# Side-chain swaps in a minibinder against the HTLV-1 protease domain

A lone arginine stands out among the mostly nonpolar strands of the site studied here. The site lies on the peptidase A2 domain of the Gag-Pro-Pol polyprotein of human T-cell leukemia virus 1 (HTLV-1). All structures and outcomes below come from computation, and none from measurement.

Target sequence: IEALLDTGADMTVLPIALFSSNTPLKNTSVLGAGGQTQDHFKLTSLPVLIRLPFRTTPIVLTSCLVDTKNNWAIIGRDA

Starting binder, 91 residues: SVKIEVEVFTGEEFAREIIEIYREAIRNGIDLKNLDFFSAKGLAKLLKLFYRLAKQGKLSKEDKEIVLAFMEARGVNKEKYKDLYEALAAN

In silico complex, binder last:
Amino acid sequence: IEALLDTGADMTVLPIALFSSNTPLKNTSVLGAGGQTQDHFKLTSLPVLIRLPFRTTPIVLTSCLVDTKNNWAIIGRDA
Amino acid sequence: SVKIEVEVFTGEEFAREIIEIYREAIRNGIDLKNLDFFSAKGLAKLLKLFYRLAKQGKLSKEDKEIVLAFMEARGVNKEKYKDLYEALAAN
């Protein structure tokens, strides 16, 4: 999967394809540049563990955003 | 951006991965009190997952021992989480 390491992003975003269809997701409001609400994001209700190939220590997030439109990840400052 | 493989674990897979991390830490003699990945909310969510797995009969005896060691290392309140402690002590 293609990923962006973005220290400017507050919260990690993962594409929905990485999650099973049974994963509970919540509706959420995300403001884009210019203040418009983006409606293609959901929020995980369960914790998420992420492993990256260049790190031996896993990243544990209480929650993260799920992108229902795009198929790439943004690894933010919560990681 | 780069193209990398990202492994994502949530739900049961998350809980099992945490068990494996702590199993390896115990095997390597790492002080579990120093191995902390969790906010208070994250810990509470994980404990609910462990309880669900225990009730479903999905945790081996060894898994239960590792979860108990984890809970003691995190200082998880025995009275507040009495049902979980009891489920992990059961056969």
């Amino acid at each position: 999967i293609e990923a962006l390491l973005d220290t400017g992003a507050d919260m990690t975003v993962l594409p929905i394809a990485l999650f099973s269809s049974n994963t509970p997701l919540k509706n959420t409001s995300v403001l884009g540049a210019g203040g418009q609400t983006q409606d293609h994001f959901k929020l995980t209700s369960l914790p998420v563990l992420i492993r990256l190939p260049f790190r031996t220590t896993p990243i544990v997030l209480t929650s993260c955003l799920v992108d229902t439109k795009n198929n790439w990840a943004i690894i933010g400052r919560d990681a | 951006s780069v193209k990398i493989e990202v492994e994502v674990f949530t739900g049961e897979e998350f809980a099992r991965e945490i068990i494996e991390i702590y199993r390896e830490a115990i095997r390597n003699g790492i002080d579990l009190k120093n191995l902390d990945f969790f906010s208070a909310k994250g810990l509470a969510k994980l404990l609910k997952l462990f309880y669900r797995l225990a009730k479903q009969g999905k945790l081996s005896k060894e898994d239960k021992e590792i979860v108990l060691a984890f809970m003691e290392a995190r200082g998880v309140n025995k009275e507040k989480y009495k049902d979980l402690y009891e489920a992990l002590a059961a056969n």

In the starting model, the binder's first strand makes backbone hydrogen bonds with target I1, L49 and R51. Its first two helices and the loop between them cover the surface around target P47, V60 and T62. Each mutant is compared with the parent, meaning the best design up to that point.

## F37→K

Binder F37, in the loop between the helices, rests against target P58 and V60. In the prediction, F37→K probably destabilizes the complex, and the parent is kept.

The mutant yields no reliable bound structure. A plausible explanation is that proline and valine offer a charged lysine nothing to pair with in return for the lost ring.

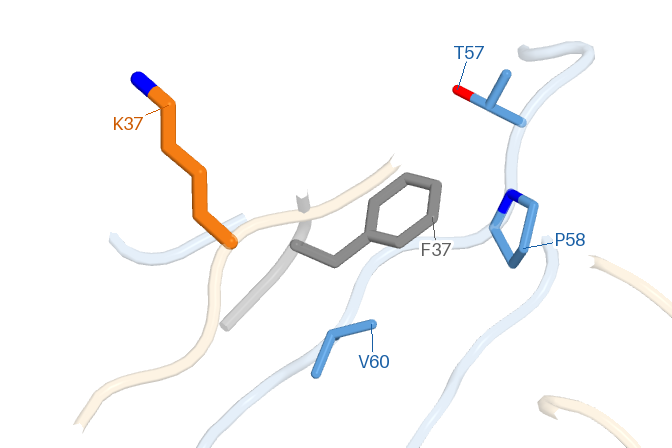
F37→K near target T57, P58 and V60, with the old side chain in gray, the new one in orange and target residues in blue. Each close-up shows one of several predicted models, with close polar atoms joined by dashes; the text goes by what most predictions agree on, which may be fewer bonds.

## I4→F

Binder I4, on the first strand, touches target A3, P53 and F54 and shares a backbone hydrogen bond with target I1. With I4→F, predicted affinity improves, and this mutant becomes the parent.

The phenylalanine keeps those side-chain contacts and also reaches target L4, L5, L52 and I75. Its backbone now pairs with target A3, taking over from binder V2, while binder V6 pairs with target I1. The larger ring appears to fill a hydrophobic hollow that isoleucine only partly occupies.

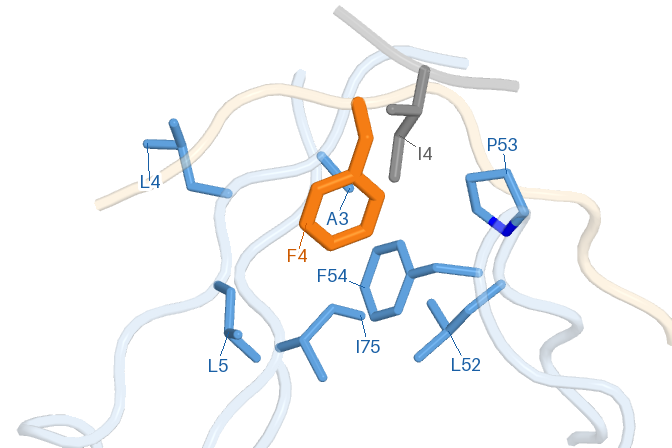
I4→F among target A3, L4, L5, L52, P53, F54 and I75.

## F9→L

Binder F9, further along the strand, pairs its backbone with target L49 and lays its ring against target L49 and R51. Carrying F9→L, the design is expected to bind more weakly than the parent, so the swap is dropped.

No dependable pose emerges. Since leucine is also hydrophobic, the position may need the size or flat face of a ring, which can stack against arginine.

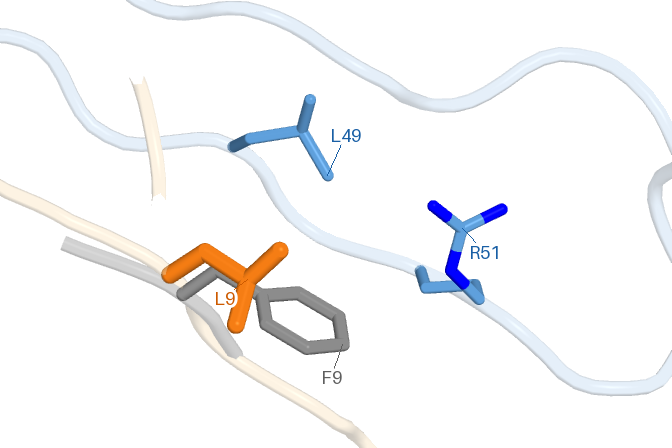
F9→L beside target L49 and R51.

## E5→K, T10→D and L46→I

Binder E5, on the strand, only grazes target I1, E2 and P53. Binder T10, in the following loop, touches target F19 and hydrogen-bonds to the backbone of target P47, while binder L46 in the second helix has no lasting contact. Together the swaps are predicted to destabilize the complex, and the parent stands.

The mutant cannot be placed with confidence. An aspartate charge beside target F19 could be costly, but its effect is not separated from the other swaps.

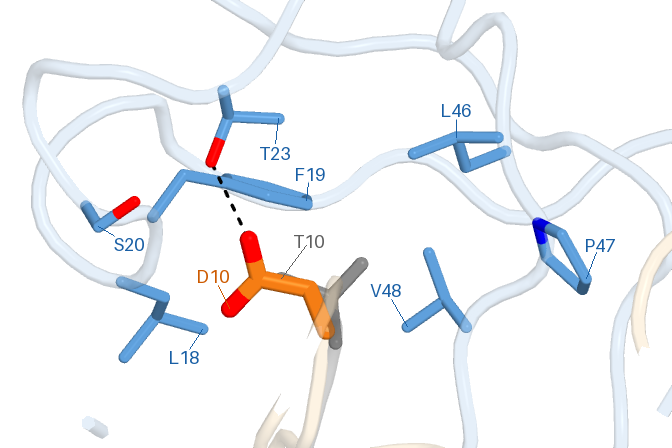
T10→D with target L18, F19, P47 and V48 nearby.

## V6→L and T10→L

Binder V6 pairs with target I1 from the strand and contacts target A3, I50 and L52. Binder T10 again starts against target F19 and the P47 backbone. Computed affinity worsens with the two leucines, and neither is kept.

No trustworthy structure results. Both swaps remove β-branched residues, which favor an extended backbone, and T10→L also removes a hydroxyl. Either change could be responsible.

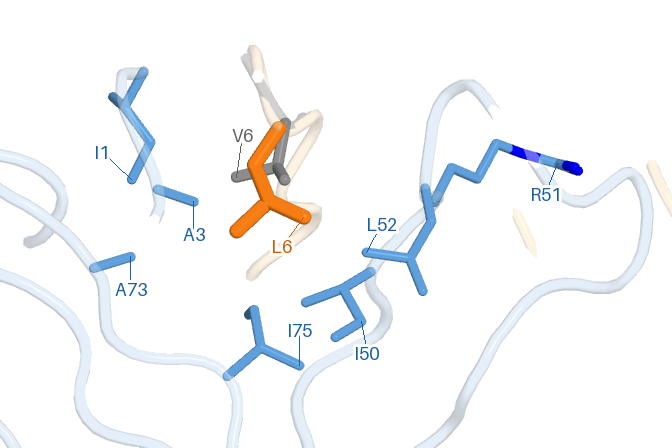
V6→L near target I1, A3, I50 and L52.

## K3→W and K41→H

Binder K3, just before the strand, brushes target A3 and L4, and binder K41 in the second helix lies against target T62. With both swaps, the design is predicted to be a stronger binder than the parent and replaces it.

The tryptophan packs against target E2, A3, L4 and W72, while the histidine keeps the contact with target T62. Binder T10 shifts its hydrogen bond from the backbone of target P47 to that of L18. The surface buried by the indole is the likelier source of the gain, although neither swap is tested alone.

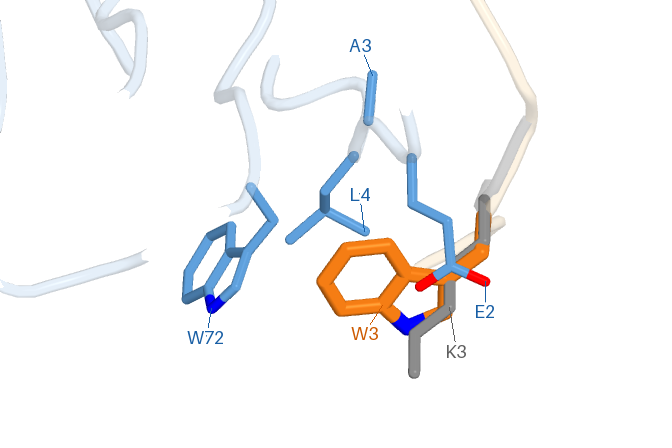
K3→W beside target E2, A3, L4 and W72.

## W3→I and F9→L

Binder W3 covers target E2, A3, L4 and W72 at one end of the strand, and binder F9 meets target L49 and R51 at the other. The pair of swaps greatly destabilizes the modelled complex, and the parent is retained.

The new contacts cannot be read reliably. F9→L is already unfavorable alone in an earlier parent, and losing the indole may add to that cost.

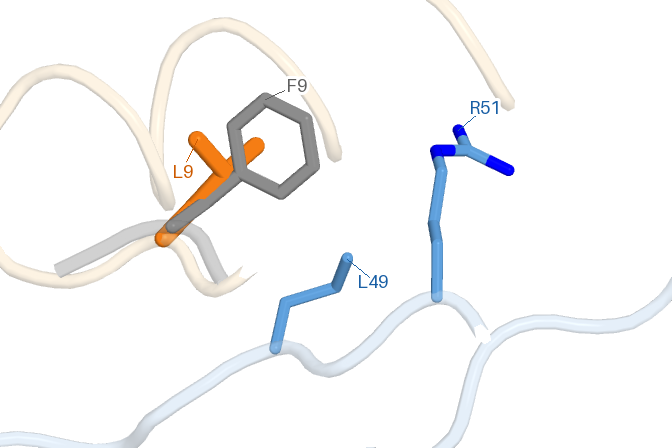
F9→L, made together with W3→I, near target L49 and R51.

## T10→L, I21→W and F37→V

Binder T10 now bonds to the backbone of target L18 and touches target F19 and V48. Binder I21, in the first helix, skims target L49, R51 and P58, and binder F37 sits on target P58 and V60. Predicted affinity is roughly maintained, so the parent stays.

The leucine contacts target L18, F19, L46 and V48, the tryptophan reaches target T57 and P58, and the valine retains only target V60. Binder S39 and H41 both lose their hold on target T62, so gains and losses may cancel. Leucine can evidently be accommodated at position 10 in this setting, which casts some suspicion on V6→L in the earlier pair.

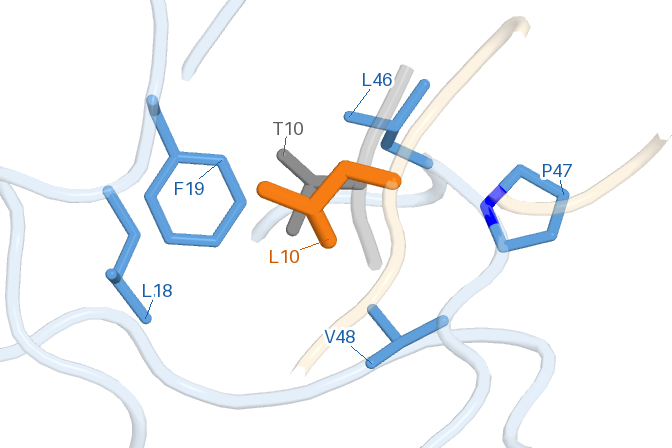
T10→L among target L18, F19, L46, P47 and V48.

## V2→Q, R16→Y and H41→K

Binder V2, in the N-terminal loop, makes only glancing contact with target A3, L4 and L5. Binder R16 in the first helix has no steady partner on the target, and binder H41, here returned to lysine, touches target T62. Carrying these swaps, the design is expected to bind far more strongly, and it becomes the parent.

The contacts do not explain the gain. The glutamine remains marginal, the tyrosine makes no steady contact, and the lysine touches target T62 as histidine does. Binder F4 and V6 even lose contact with target L52. An indirect effect on the binder's fold is possible, but no single swap can be credited.

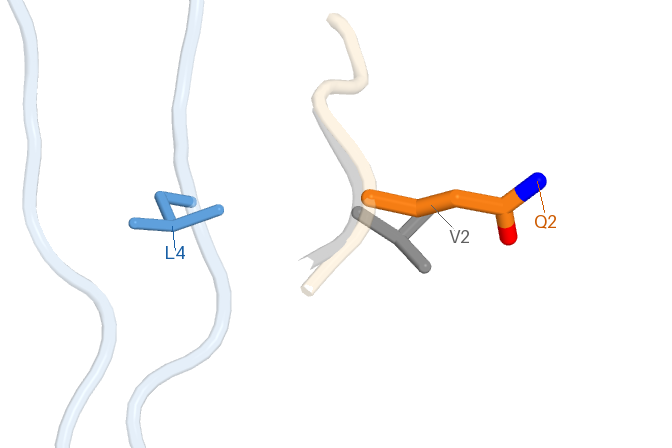
V2→Q next to target L4.

## G42→M

Binder G42, in the second helix, lies just within reach of target P47 and T62. G42→M is predicted to destabilize the complex severely and is discarded.

The methionine contacts target P47, V60, L61 and T62. However, binder F38 leaves target V60, and binder S39 and K45 lose their hydrogen bonds to target T62, with K45 bonding to the backbone of target S45 instead. The side chain seems to act as a wedge where glycine lets the helix sit close.

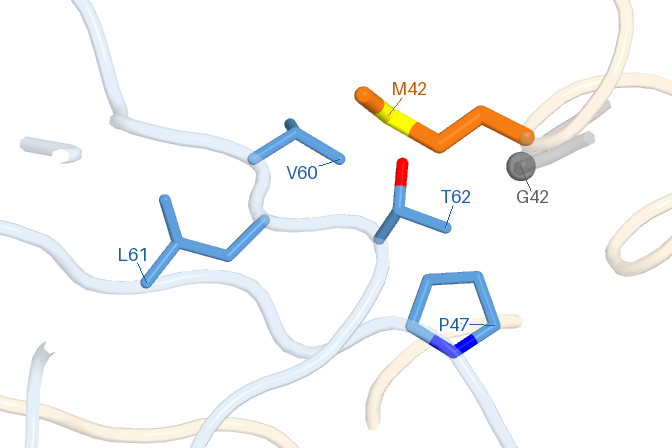
G42→M against target P47, V60, L61 and T62.

## V8→W and F37→M

Binder V8 points from the strand toward target L14, L18 and I50, and binder F37 covers target P58 and V60. Computed affinity worsens sharply with these swaps, leaving the parent in place.

The prediction settles on no clear pose. Tryptophan may be too bulky for the space that valine occupies, though a contribution from F37→M cannot be excluded.

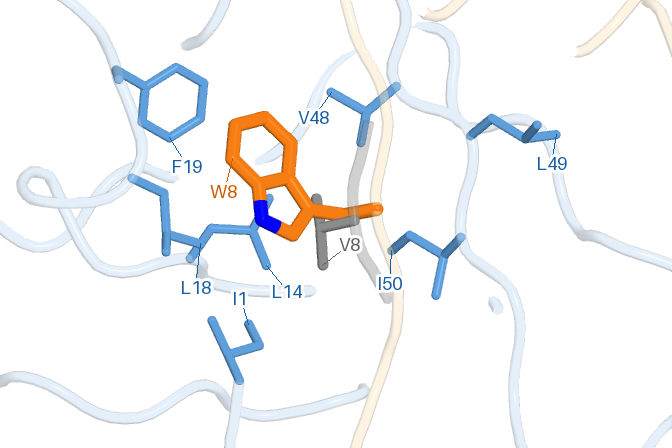
V8→W near target L14, L18, F19 and I50.

## S1→R and V6→I

Binder S1, at the chain's tip, touches target L4. Binder V6 pairs with the backbone of target I1 and contacts target I1 and A3. With both swaps, the design is predicted to be a slightly weaker binder than the parent and is not adopted.

The arginine only brushes target L4. The isoleucine preserves the valine's interactions and adds target I50. The small loss could reflect either the looser terminal contact or mild crowding at position 6.

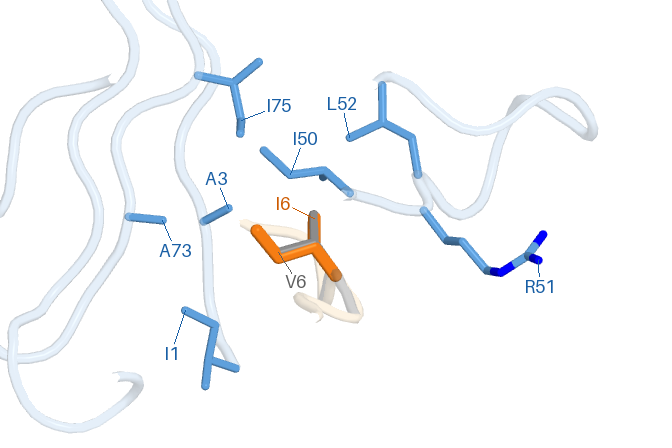
V6→I beside target I1, A3, I50 and L52.

## Q2→W and F9→M

Binder Q2 sits loosely by target A3, L4 and L5, while binder F9 holds the strand against target L49 and R51. The swaps strongly destabilize the predicted complex, and the parent is unchanged.

No credible bound arrangement is found. Methionine, like leucine, lacks a ring, so the result fits an aromatic preference at position 9, although Q2→W may share the cost.

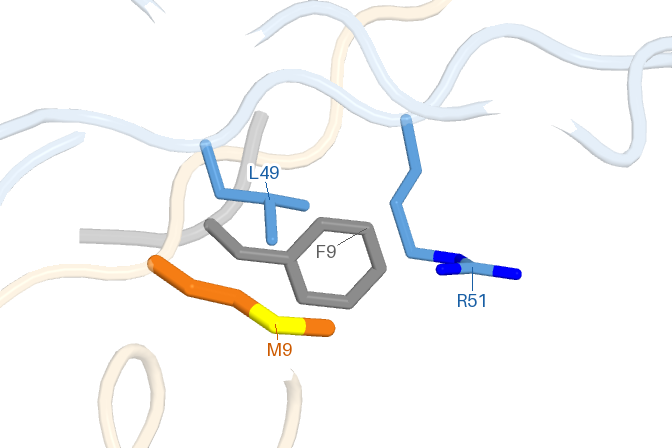
F9→M beside target L49 and R51.

## F4→N and E7→M

On the strand, binder F4 pairs with target A3 and contacts target A3, L4, L5, P53, F54 and I75. Binder E7 pairs with the backbone of target R51. Modelled affinity falls steeply, and both swaps are rejected.

The methionine keeps the backbone bond to target R51. The asparagine loses the ring's packing and pairs with target I1 in place of binder V6, while binder W3 moves from target L4 and W72 toward F54. A small polar residue in the hydrophobic hollow is the likelier cause, though it is not isolated.

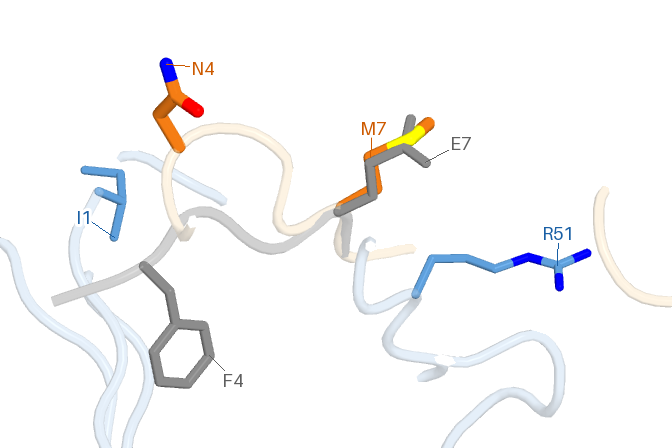
F4→N and E7→M near target I1 and R51, with the old binder laid onto the new pose.

## The resulting design

The best design is the mutant made with V2→Q, R16→Y and H41→K. It differs from the start by V2→Q, K3→W, I4→F and R16→Y. Its predicted binding is far better than that of the starting design, and its interface is modelled with moderate confidence.

Final sequence: SQWFEVEVFTGEEFAYEIIEIYREAIRNGIDLKNLDFFSAKGLAKLLKLFYRLAKQGKLSKEDKEIVLAFMEARGVNKEKYKDLYEALAAN

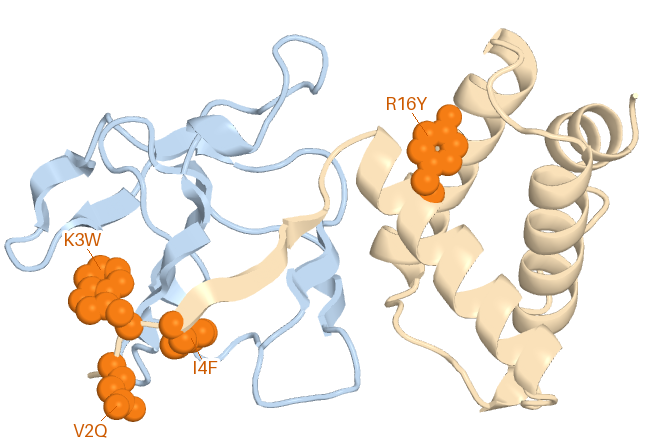
The whole final complex, with the target in pale blue, the binder in pale orange and the side chains that differ from the start as orange spheres.

## What this target wants from a binder

The predictions favor a binder strand that pairs with the backbone of target I1, A3, L49 and R51 and carries aromatic residues at both ends. Single swaps support phenylalanine at position 4, in the hollow by target L5, F54 and I75, and at position 9, against target L49 and R51. Tryptophan at position 3, beside target W72, is supported only in combination, as are binder Q2 and Y16. Between the rings, compact valines appear to suit positions 6 and 8.

Beyond the strand, the favored design sets binder F14, F37 and F38 around target V60, forms a salt bridge from binder E17 to target R51, and gathers binder S39, K41 and K45 at target T62. Most of these positions are never varied, so their roles rest on modelled contacts. Glycine at position 42 seems to leave room for this arrangement.

The predictions argue against bulk at position 42, loss of the ring at position 9 and probably a charge at position 37. Less directly, they disfavor a polar residue at position 4, a large one at position 8 and an acidic one at position 10. Added contacts seem to help most when they fill available space without displacing the hydrogen bonds to target T62.